Redesigning a minibinder for an AMMECR1 domain-containing protein, trial by trial

Our target is an AMMECR1 domain-containing protein from Pseudomonadota, and the sequence here may be just one domain of it.

Target sequence: MTTELGKTLLAIARATIADALGNPARADESAPCLHAPGASFVTLTQQGELRGCIGTLEAHRPLLSDIKSNALAAAFRDPRFEPLQHSELGITEVEVSLLSPIQPIDFAGETDALAALRPGMDGVVLEYRHYRSTFLPQVWEQLPEPGLFMAHLKRKAGLPENFWAEDLRLSRYSVSKWRESAL

Starting binder, 70 residues: MFSRREFERFLRRLRRRRRQYRVLRRIRRGFKSRRQFREFLYFLYYFYRYKGKLPTPAELDKLYQGYQFI

Folding the sequences together gives this model.
């Protein structure tokens, strides 16, 4: 993922929020990837502190629509925060995260599965029948050992921490991030 | 290994911190149920055990962001 893609995604997110606040703005929306399915997060910060963050795990709409929707939701519909006000626009920094497609992990048994995980890199999805959970890659900072990471992922899904079954499936994805202050 | 007593002590310490408590109240609004929020608090307890310190307000938000999706 390139710096130019990051600039494009950030500009779209900012323009969407600014327009909703009464400051008409447009960004270049011509990049082909914007019209293919994509999954994104929009994160808003002010002076290094979180102000809103809404995202999509699994692509279900064009990336362009996903970014715009998540930008508006992060600004105005994050239940943890009050809606963003016009006066806050100038002190608000935008970050966009782009998620890769979710890909199955191949393994033969639990030991092999744990060895296949890449701490600090992988977002991981666990699925077993009706049980499902995921952690984004940043969770590795708290749980850097694969055994512990998996135990908590199982617990989050509603499974015992030591659970294992032949038909348990794991998948992974990566996250690319761009922040306005870093470009 | 889970210890209820240690977990409750962790929770009391975390709630005494004004900025952390404010962030936790905000995060609570992101969960549909008390049970789901309690599971997140258990997840934070392992941060405490691993790092040997309470999560900062910024760390709380980052951990929630990584945890919240199904």
């Amino acid at each position: 993922m390139t710096t130019e893609l990051g600039k494009t995604l950030l500009a779209i997110a900012r323009a969407t929020i600014a327009d909703a606040l009464g400051n008409p703005a447009r960004a270049d929306e011509s990049a082909p990837c914007l019209h293919a399915p994509g999954a994104s997060f929009v994160t808003l910060t002010q002076q290094g502190e979180l102000r809103g963050c809404i995202g999509t795990l699994e692509a279900h709409r064009p990336l362009l629509s996903d970014i715009k929707s998540n930008a508006l939701a992060a600004a105005f519909r994050d239940p943890r925060f009050e809606p963003l006000q016009h006066s806050e626009l100038g002190i608000t920094e935008v970050e966009v995260s782009l998620l890769s497609p979710i890909q199955p992990i191949d393994f033969a048994g639990e030991t092999d599965a744990l060895a296949a995980l890449r701490p600090g890199m992988d977002g991981v999805v666990l699925e077993y029948r009706h049980y499902r959970s995921t952690f984004l890659p940043q969770v590795w900072e708290q749980l850097p050992e694969p055994g512990l990471f998996m135990a908590h992922l199982k617990r989050k899904a509603g499974l015992p921490e030591n659970f294992w079954a032949e038909d348990l499936r794991l998948s992974r994805y990566s996250v690319s991030k761009w922040r306005e202050s870093a470009l | 290994m889970f210890s209820r007593r240690e977990f409750e002590r962790f929770l009391r310490r975390l709630r005494r911190r004004r900025r952390q408590y404010r962030v936790l109240r905000r995060i609570r609004r992101g969960f549909k149920s008390r049970r789901q929020f309690r599971e997140f608090l258990y997840f934070l307890y392992y941060f405490y055990r691993y790092k040997g310190k309470l999560p900062t307000p910024a760390e709380l938000d980052k951990l929630y962001q990584g945890y919240q999706f199904i």

Every structure and every outcome I describe is a structure prediction model's opinion of the interface; nothing here has been measured in a lab.

In the first trial, the current lead is simply the starting design, and the change is phenylalanine 47 to valine. Phe47 sits on the binder's third helix, where its ring packs on the target's Gln142. The valine version is predicted to bind far better, so it becomes the current lead. Val47 still packs on Gln142 and now reaches the target's Leu143 as well. Nearby, the binder's Glu59 gains a hydrogen bond to Gln142, while the backbones of the binder's Phe43 and Lys62 lose theirs to Gln142 and Gln138. A likely reason is size: a smaller greasy side chain may let the helix settle against Leu143.

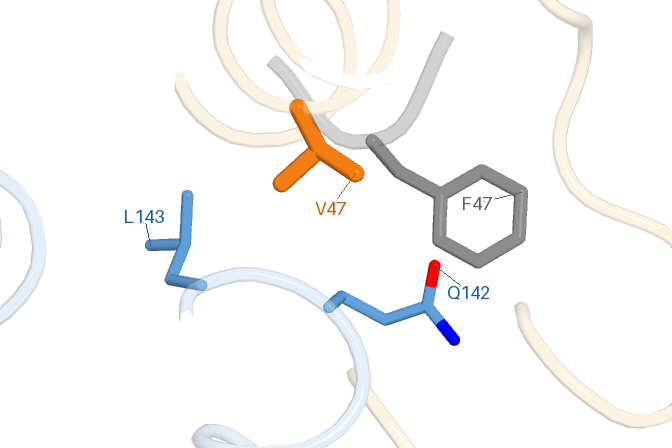
Phenylalanine 47 to valine, with the old side chain in gray, the new one in orange, and the target's Gln142 and Leu143 in blue. Here and below, any dashes link polar atoms that lie close in one sampled model; the description keeps to bonds found in a majority of the models.

Next we move to the fourth helix, with glutamine 65 to glutamate. In the current lead, Gln65 packs on the target's Cys53. With glutamate there, the design outperforms the current lead in silico and replaces it. Glu65 keeps the Cys53 contact and adds a salt bridge with the target's Arg80. The neighborhood shifts too: the binder's Gln68 gives up its packing on the target's Phe41, Leu57 and Leu136, while the binder's Phe69 picks up Phe41 and Leu57, plus a hydrogen bond from its backbone to Lys156. The simplest inference is charge, a negative side chain meeting a positive one.

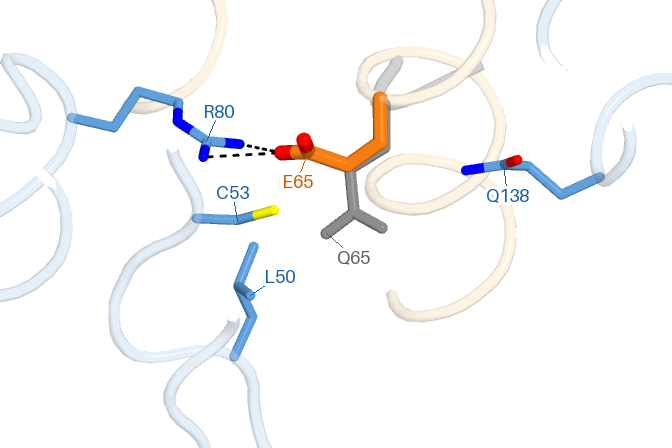
Glutamine 65 to glutamate, with the target's Leu50, Cys53, Arg80 and Gln138.

Arg80 is also near the second helix of the binder, where the third trial changes arginine 26 to glutamate. Arg26 packs on the target's Arg80 and Phe81, placing two positive charges close together. Does reversing the charge help? The result scores level with the current lead, which stays as it was. Glu26 packs on Phe81 only, and no salt bridge with Arg80 appears. Elsewhere, the binder's Arg22 gains a salt bridge with the target's Glu49. Perhaps relief from the like charges is offset by the lost packing on Arg80.

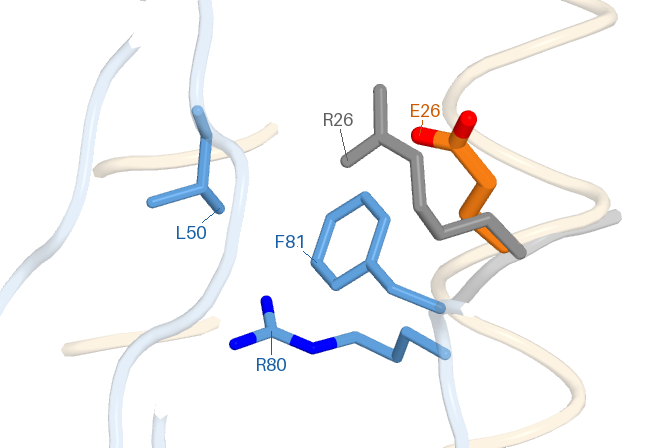
Arginine 26 to glutamate, with the target's Leu50, Arg80 and Phe81.

The fourth trial makes two changes near the binder's end: glutamine 68 to arginine and isoleucine 70 to phenylalanine. Gln68, on helix four, has only a light contact with the target's Lys156. Ile70, in the closing loop, offers a backbone hydrogen bond to Arg132 and no side-chain packing. Together the two changes are predicted to improve binding, and the pair is carried forward in the new current lead. Phe70 packs on the target's Leu57, Val125, Arg132, Ser133 and Thr134, and its backbone bonds to Thr134 and Lys156. Arg68 makes only light contacts, with Cys53, Ile54, Gly55 and Lys156. The broad aromatic surface of Phe70 is the more visible gain, but the changes came together, so the credit can't be divided.

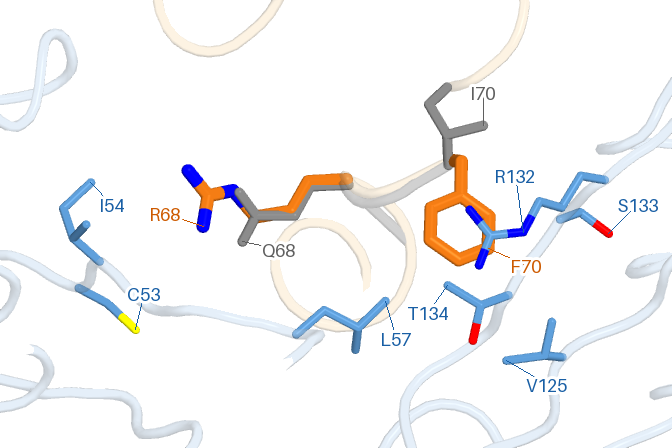
Glutamine 68 to arginine and isoleucine 70 to phenylalanine, with the target's Cys53, Ile54, Leu57, Val125, Arg132, Ser133 and Thr134.

Now glycine 66 to leucine. Gly66 lies on helix four, and its backbone hydrogen-bonds with the backbone of the target's Leu136. This change is computed to be strongly unfavorable, far below the current lead, which we keep. Leu66 packs on the target's Gln138, but the backbone bond with Leu136 is gone. Glycine has no side chain, so the likely problem is bulk: leucine may not fit while the two backbones stay close.

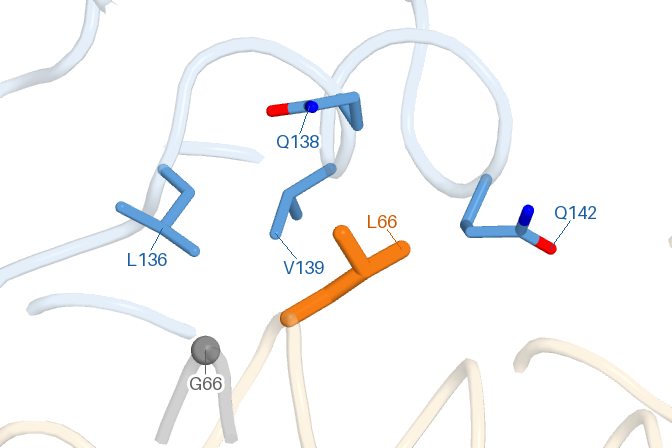
Glycine 66 to leucine, with the target's Leu136, Gln138, Val139 and Gln142.

Back on helix two, the sixth trial takes arginine 29 to glutamate. Arg29 packs on the target's Arg80, another pairing of like charges. The prediction barely moves, and the current lead remains. Glu29 has only faint contact with Pro79 and Arg80, and again no salt bridge forms. An opposite charge probably helps little unless it sits close enough to pair.

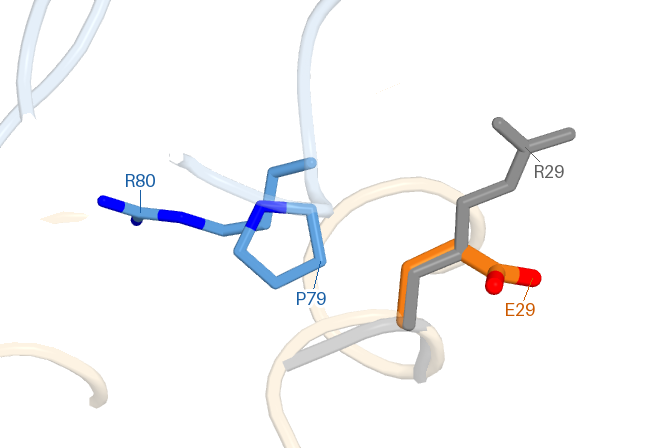
Arginine 29 to glutamate, with the target's Pro79 and Arg80.

For the seventh trial, lysine 62 becomes arginine. Lys62, on helix four, forms a salt bridge with the target's Glu141. Arginine is predicted to bind about as well, so the current lead is unchanged. Arg62 keeps the salt bridge and packs on Gln138, but it also comes near the target's Lys177, a like charge. One positive side chain has replaced another, so a similar result is unsurprising.

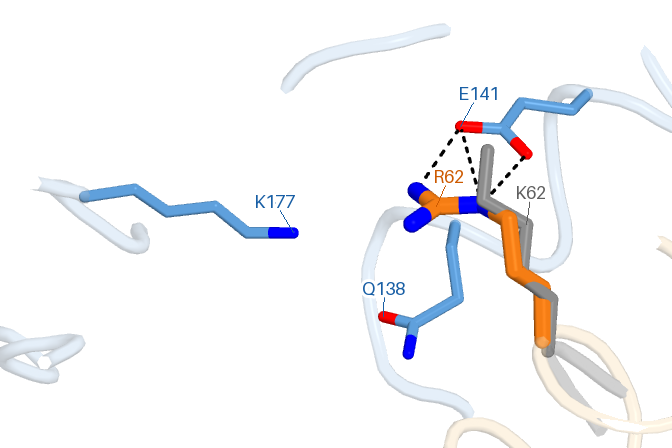
Lysine 62 to arginine, with the target's Gln138, Glu141 and Lys177.

The eighth trial removes a single hydroxyl: tyrosine 67 to phenylalanine. Tyr67, also on helix four, packs on the target's Phe135 and Lys156, and its backbone hydrogen-bonds to Lys156. In silico, the two versions are about even, and the current lead holds. Phe67 makes the same contacts, backbone bond included. The ring and the backbone appear to do the work here, with the hydroxyl adding little.

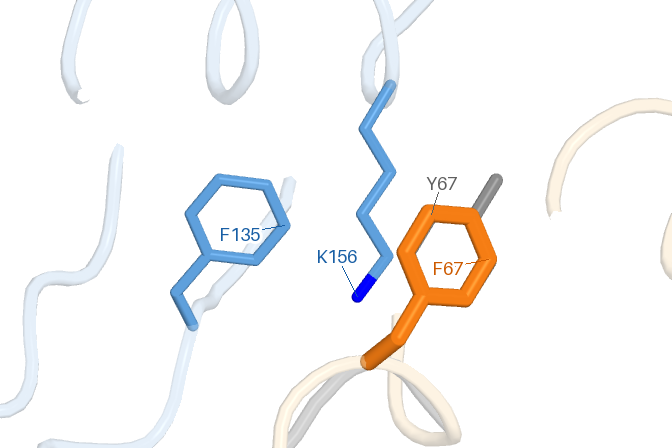
Tyrosine 67 to phenylalanine, with the target's Phe135 and Lys156.

In the ninth trial, two changes arrive together: tyrosine 46 to tryptophan and glycine 66 to proline. Tyr46, on helix three, packs on the target's His152 and Arg155; Gly66 has the backbone bond with Leu136 that we met earlier. The double change scores far below the current lead and is dropped. Trp46 packs on His152 alone. Pro66 packs on Phe135 and Leu136 and gains a backbone bond to Lys156, yet the bond with Leu136 is lost, and so is the one from Tyr67's backbone to Lys156. This trial can't separate the two changes, though leucine at 66 lost the same Leu136 bond and also fared far worse.

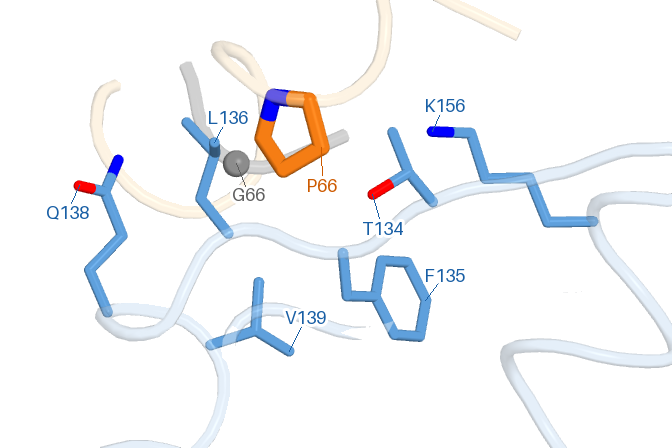
The glycine 66 to proline change, made alongside tyrosine 46 to tryptophan, with the target's Thr134, Phe135, Leu136, Gln138, Val139 and Lys156.

What about a hydroxyl on the closing loop? The tenth trial is phenylalanine 70 to tyrosine. Phe70 has the packing and backbone bonds described in the fourth trial. The tyrosine version is computed to be neither favorable nor unfavorable, and the current lead stays. Tyr70 still packs on Leu57, Arg132, Ser133 and Thr134, and it gains a hydrogen bond to the target's Glu58. It loses the Val125 contact and both backbone bonds. The new polar contact may roughly pay for those losses.

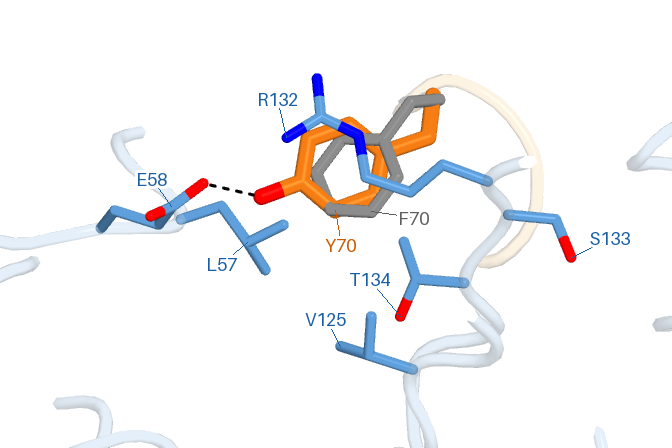
Phenylalanine 70 to tyrosine, with the target's Leu57, Glu58, Val125, Arg132, Ser133 and Thr134.

The eleventh trial returns to helix three with tyrosine 46 to glycine, which takes away the whole side chain that packs on His152 and Arg155. The predicted binding is about the same, and the current lead is kept. Gly46 has only slight contact with the target's Leu143 and His152. Around it, the binder's Tyr42 packs on Arg155 and hydrogen-bonds to Glu161, and the binder's Glu39 forms a salt bridge with Arg155. Those neighbors may make up for the missing ring.

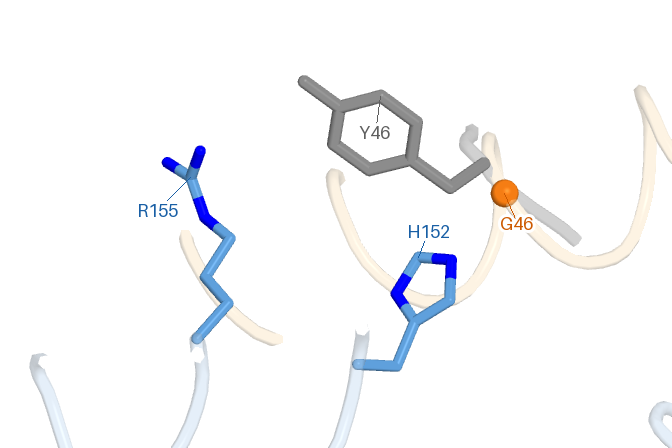
Tyrosine 46 to glycine, with the target's His152 and Arg155.

In the twelfth trial, lysine 62 becomes serine, removing the charge that pairs with Glu141. This, too, scores on a par with the current lead, which doesn't change. Ser62 only grazes Gln138 and Glu141, and the salt bridge is gone. By inference, that salt bridge contributes little to the prediction.

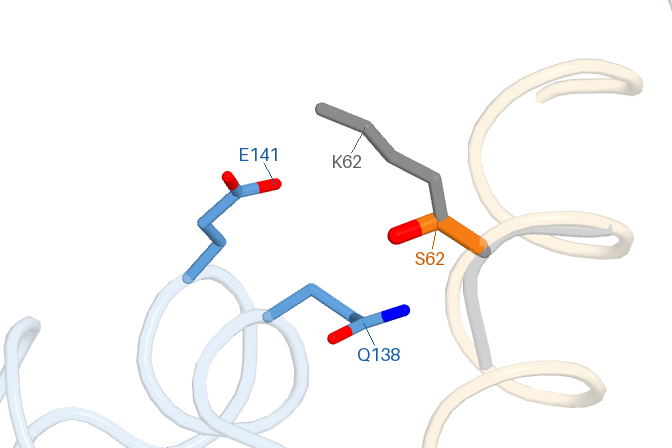
Lysine 62 to serine, with the target's Gln138 and Glu141.

The thirteenth trial puts a large ring where there was no side chain: glycine 30 to phenylalanine, on helix two. Gly30 lightly touches the target's Pro79 and Arg80. The change is predicted to impair binding, and the current lead stands. Phe30 does pack on both residues. Meanwhile Tyr46 loses Arg155, Val47 loses Leu143 and Glu59 loses its packing on Gln142, although a few other contacts appear. The added bulk may push the binder slightly out of place.

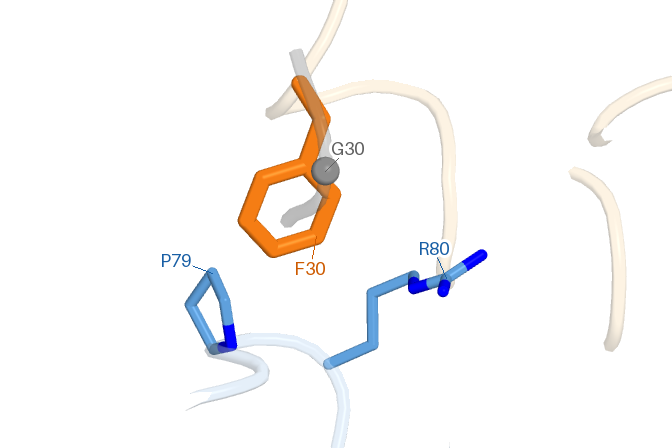
Glycine 30 to phenylalanine, with the target's Pro79 and Arg80.

Position 46 comes up again in the fourteenth trial, as tyrosine 46 to histidine. The tyrosine packs on His152 and Arg155. Histidine leaves the prediction essentially where it was, and so the current lead remains. His46 packs on His152 but not on Arg155. As with glycine, losing part of this contact seems to cost little.

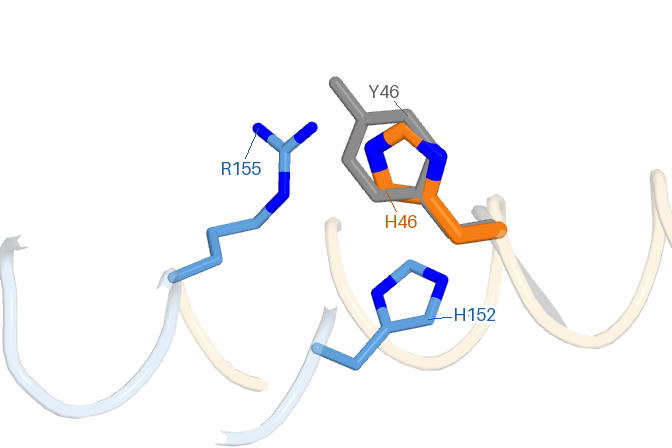
Tyrosine 46 to histidine, with the target's His152 and Arg155.

The fifteenth trial is aspartate 61 to isoleucine, on helix four, where Asp61 packs on the target's Leu50. Isoleucine underperforms the current lead in silico and isn't carried forward. Ile61 hardly meets Leu50. Yet three hydrogen bonds appear nearby: the binder's Arg26 to the backbone of Arg80, Tyr64 to Arg80, and Arg68 to the backbone of Cys53. One might expect a greasy side chain to suit leucine, so these contacts don't really explain the result.

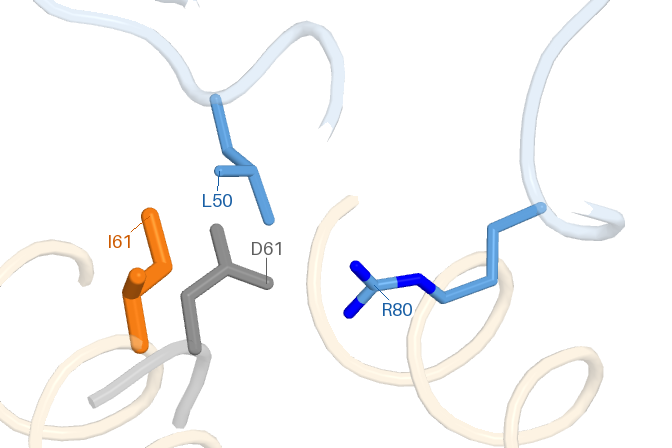
Aspartate 61 to isoleucine, with the target's Leu50 and Arg80.

The sixteenth trial pairs tyrosine 64 to aspartate with glutamate 65 to tyrosine. Tyr64 packs on the target's Arg80; Glu65 packs on Cys53 and holds the salt bridge with Arg80. The pair is predicted to bind far worse, and the current lead stays in place. Asp64 forms its own salt bridge with Arg80, and Tyr65 packs on Phe41, Cys53, Leu136 and Gln138. Phe70 loses its backbone bonds to Thr134 and Lys156, but the tenth trial lost those at no predicted cost. The contacts leave the size of this drop unexplained, and neither change can be blamed alone.

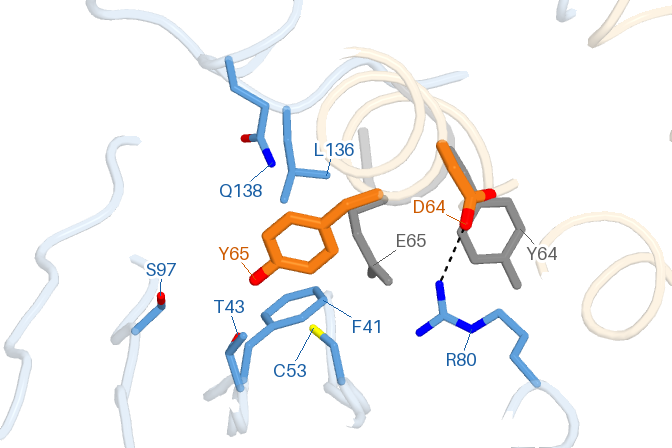
Tyrosine 64 to aspartate and glutamate 65 to tyrosine, with the target's Phe41, Thr43, Cys53, Arg80, Ser97, Leu136 and Gln138.

That was the last trial, so the overall best is the lead set in the fourth one. It carries valine 47, glutamate 65, arginine 68 and phenylalanine 70, and it is predicted to bind far better than the starting design.

Final binder: MFSRREFERFLRRLRRRRRQYRVLRRIRRGFKSRRQFREFLYFLYYVYRYKGKLPTPAELDKLYEGYRFF

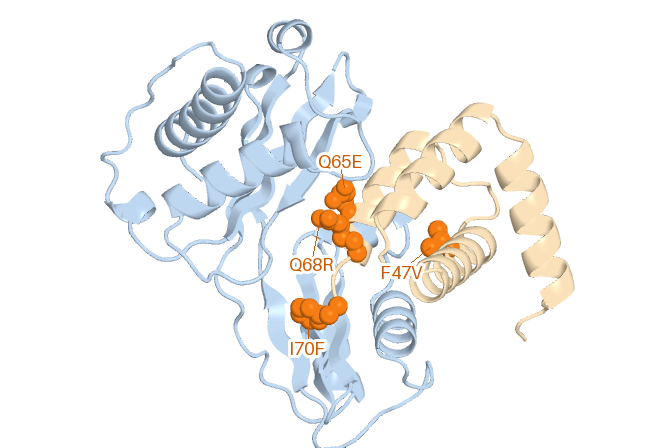
The whole final complex, with the target in pale blue, the binder in pale orange, and the side chains that differ from the start as orange spheres.

So what does this target want from a binder, as far as the predictions can say? They favor a compact, greasy side chain at 47, against Gln142 and Leu143; valine is the only replacement tried there. At 65 they favor an acid that can pair with Arg80 while resting on Cys53. Tyrosine at 65 appeared only in a poor double change, so its own effect is unknown.

Position 66 should stay glycine, close to the backbone of Leu136. Leucine alone is predicted to be far worse, and proline fared just as badly in company. At 70, an aromatic ring suits the patch formed by Leu57 and residues 132 to 134, with or without a hydroxyl, though its benefit was only seen together with arginine 68. At 67, an aromatic ring over Phe135 and Lys156 serves, again with or without the hydroxyl.

Avoid bulk at 30, and keep the aspartate at 61 rather than isoleucine, even though the reason there is unclear. Positions 26, 29, 46 and 62 tolerate the single changes tried, which makes them reasonable places to adjust other properties. The wider lesson is that a new contact isn't automatically a gain: phenylalanine 30 and leucine 66 both add packing, and both are predicted to weaken the binder.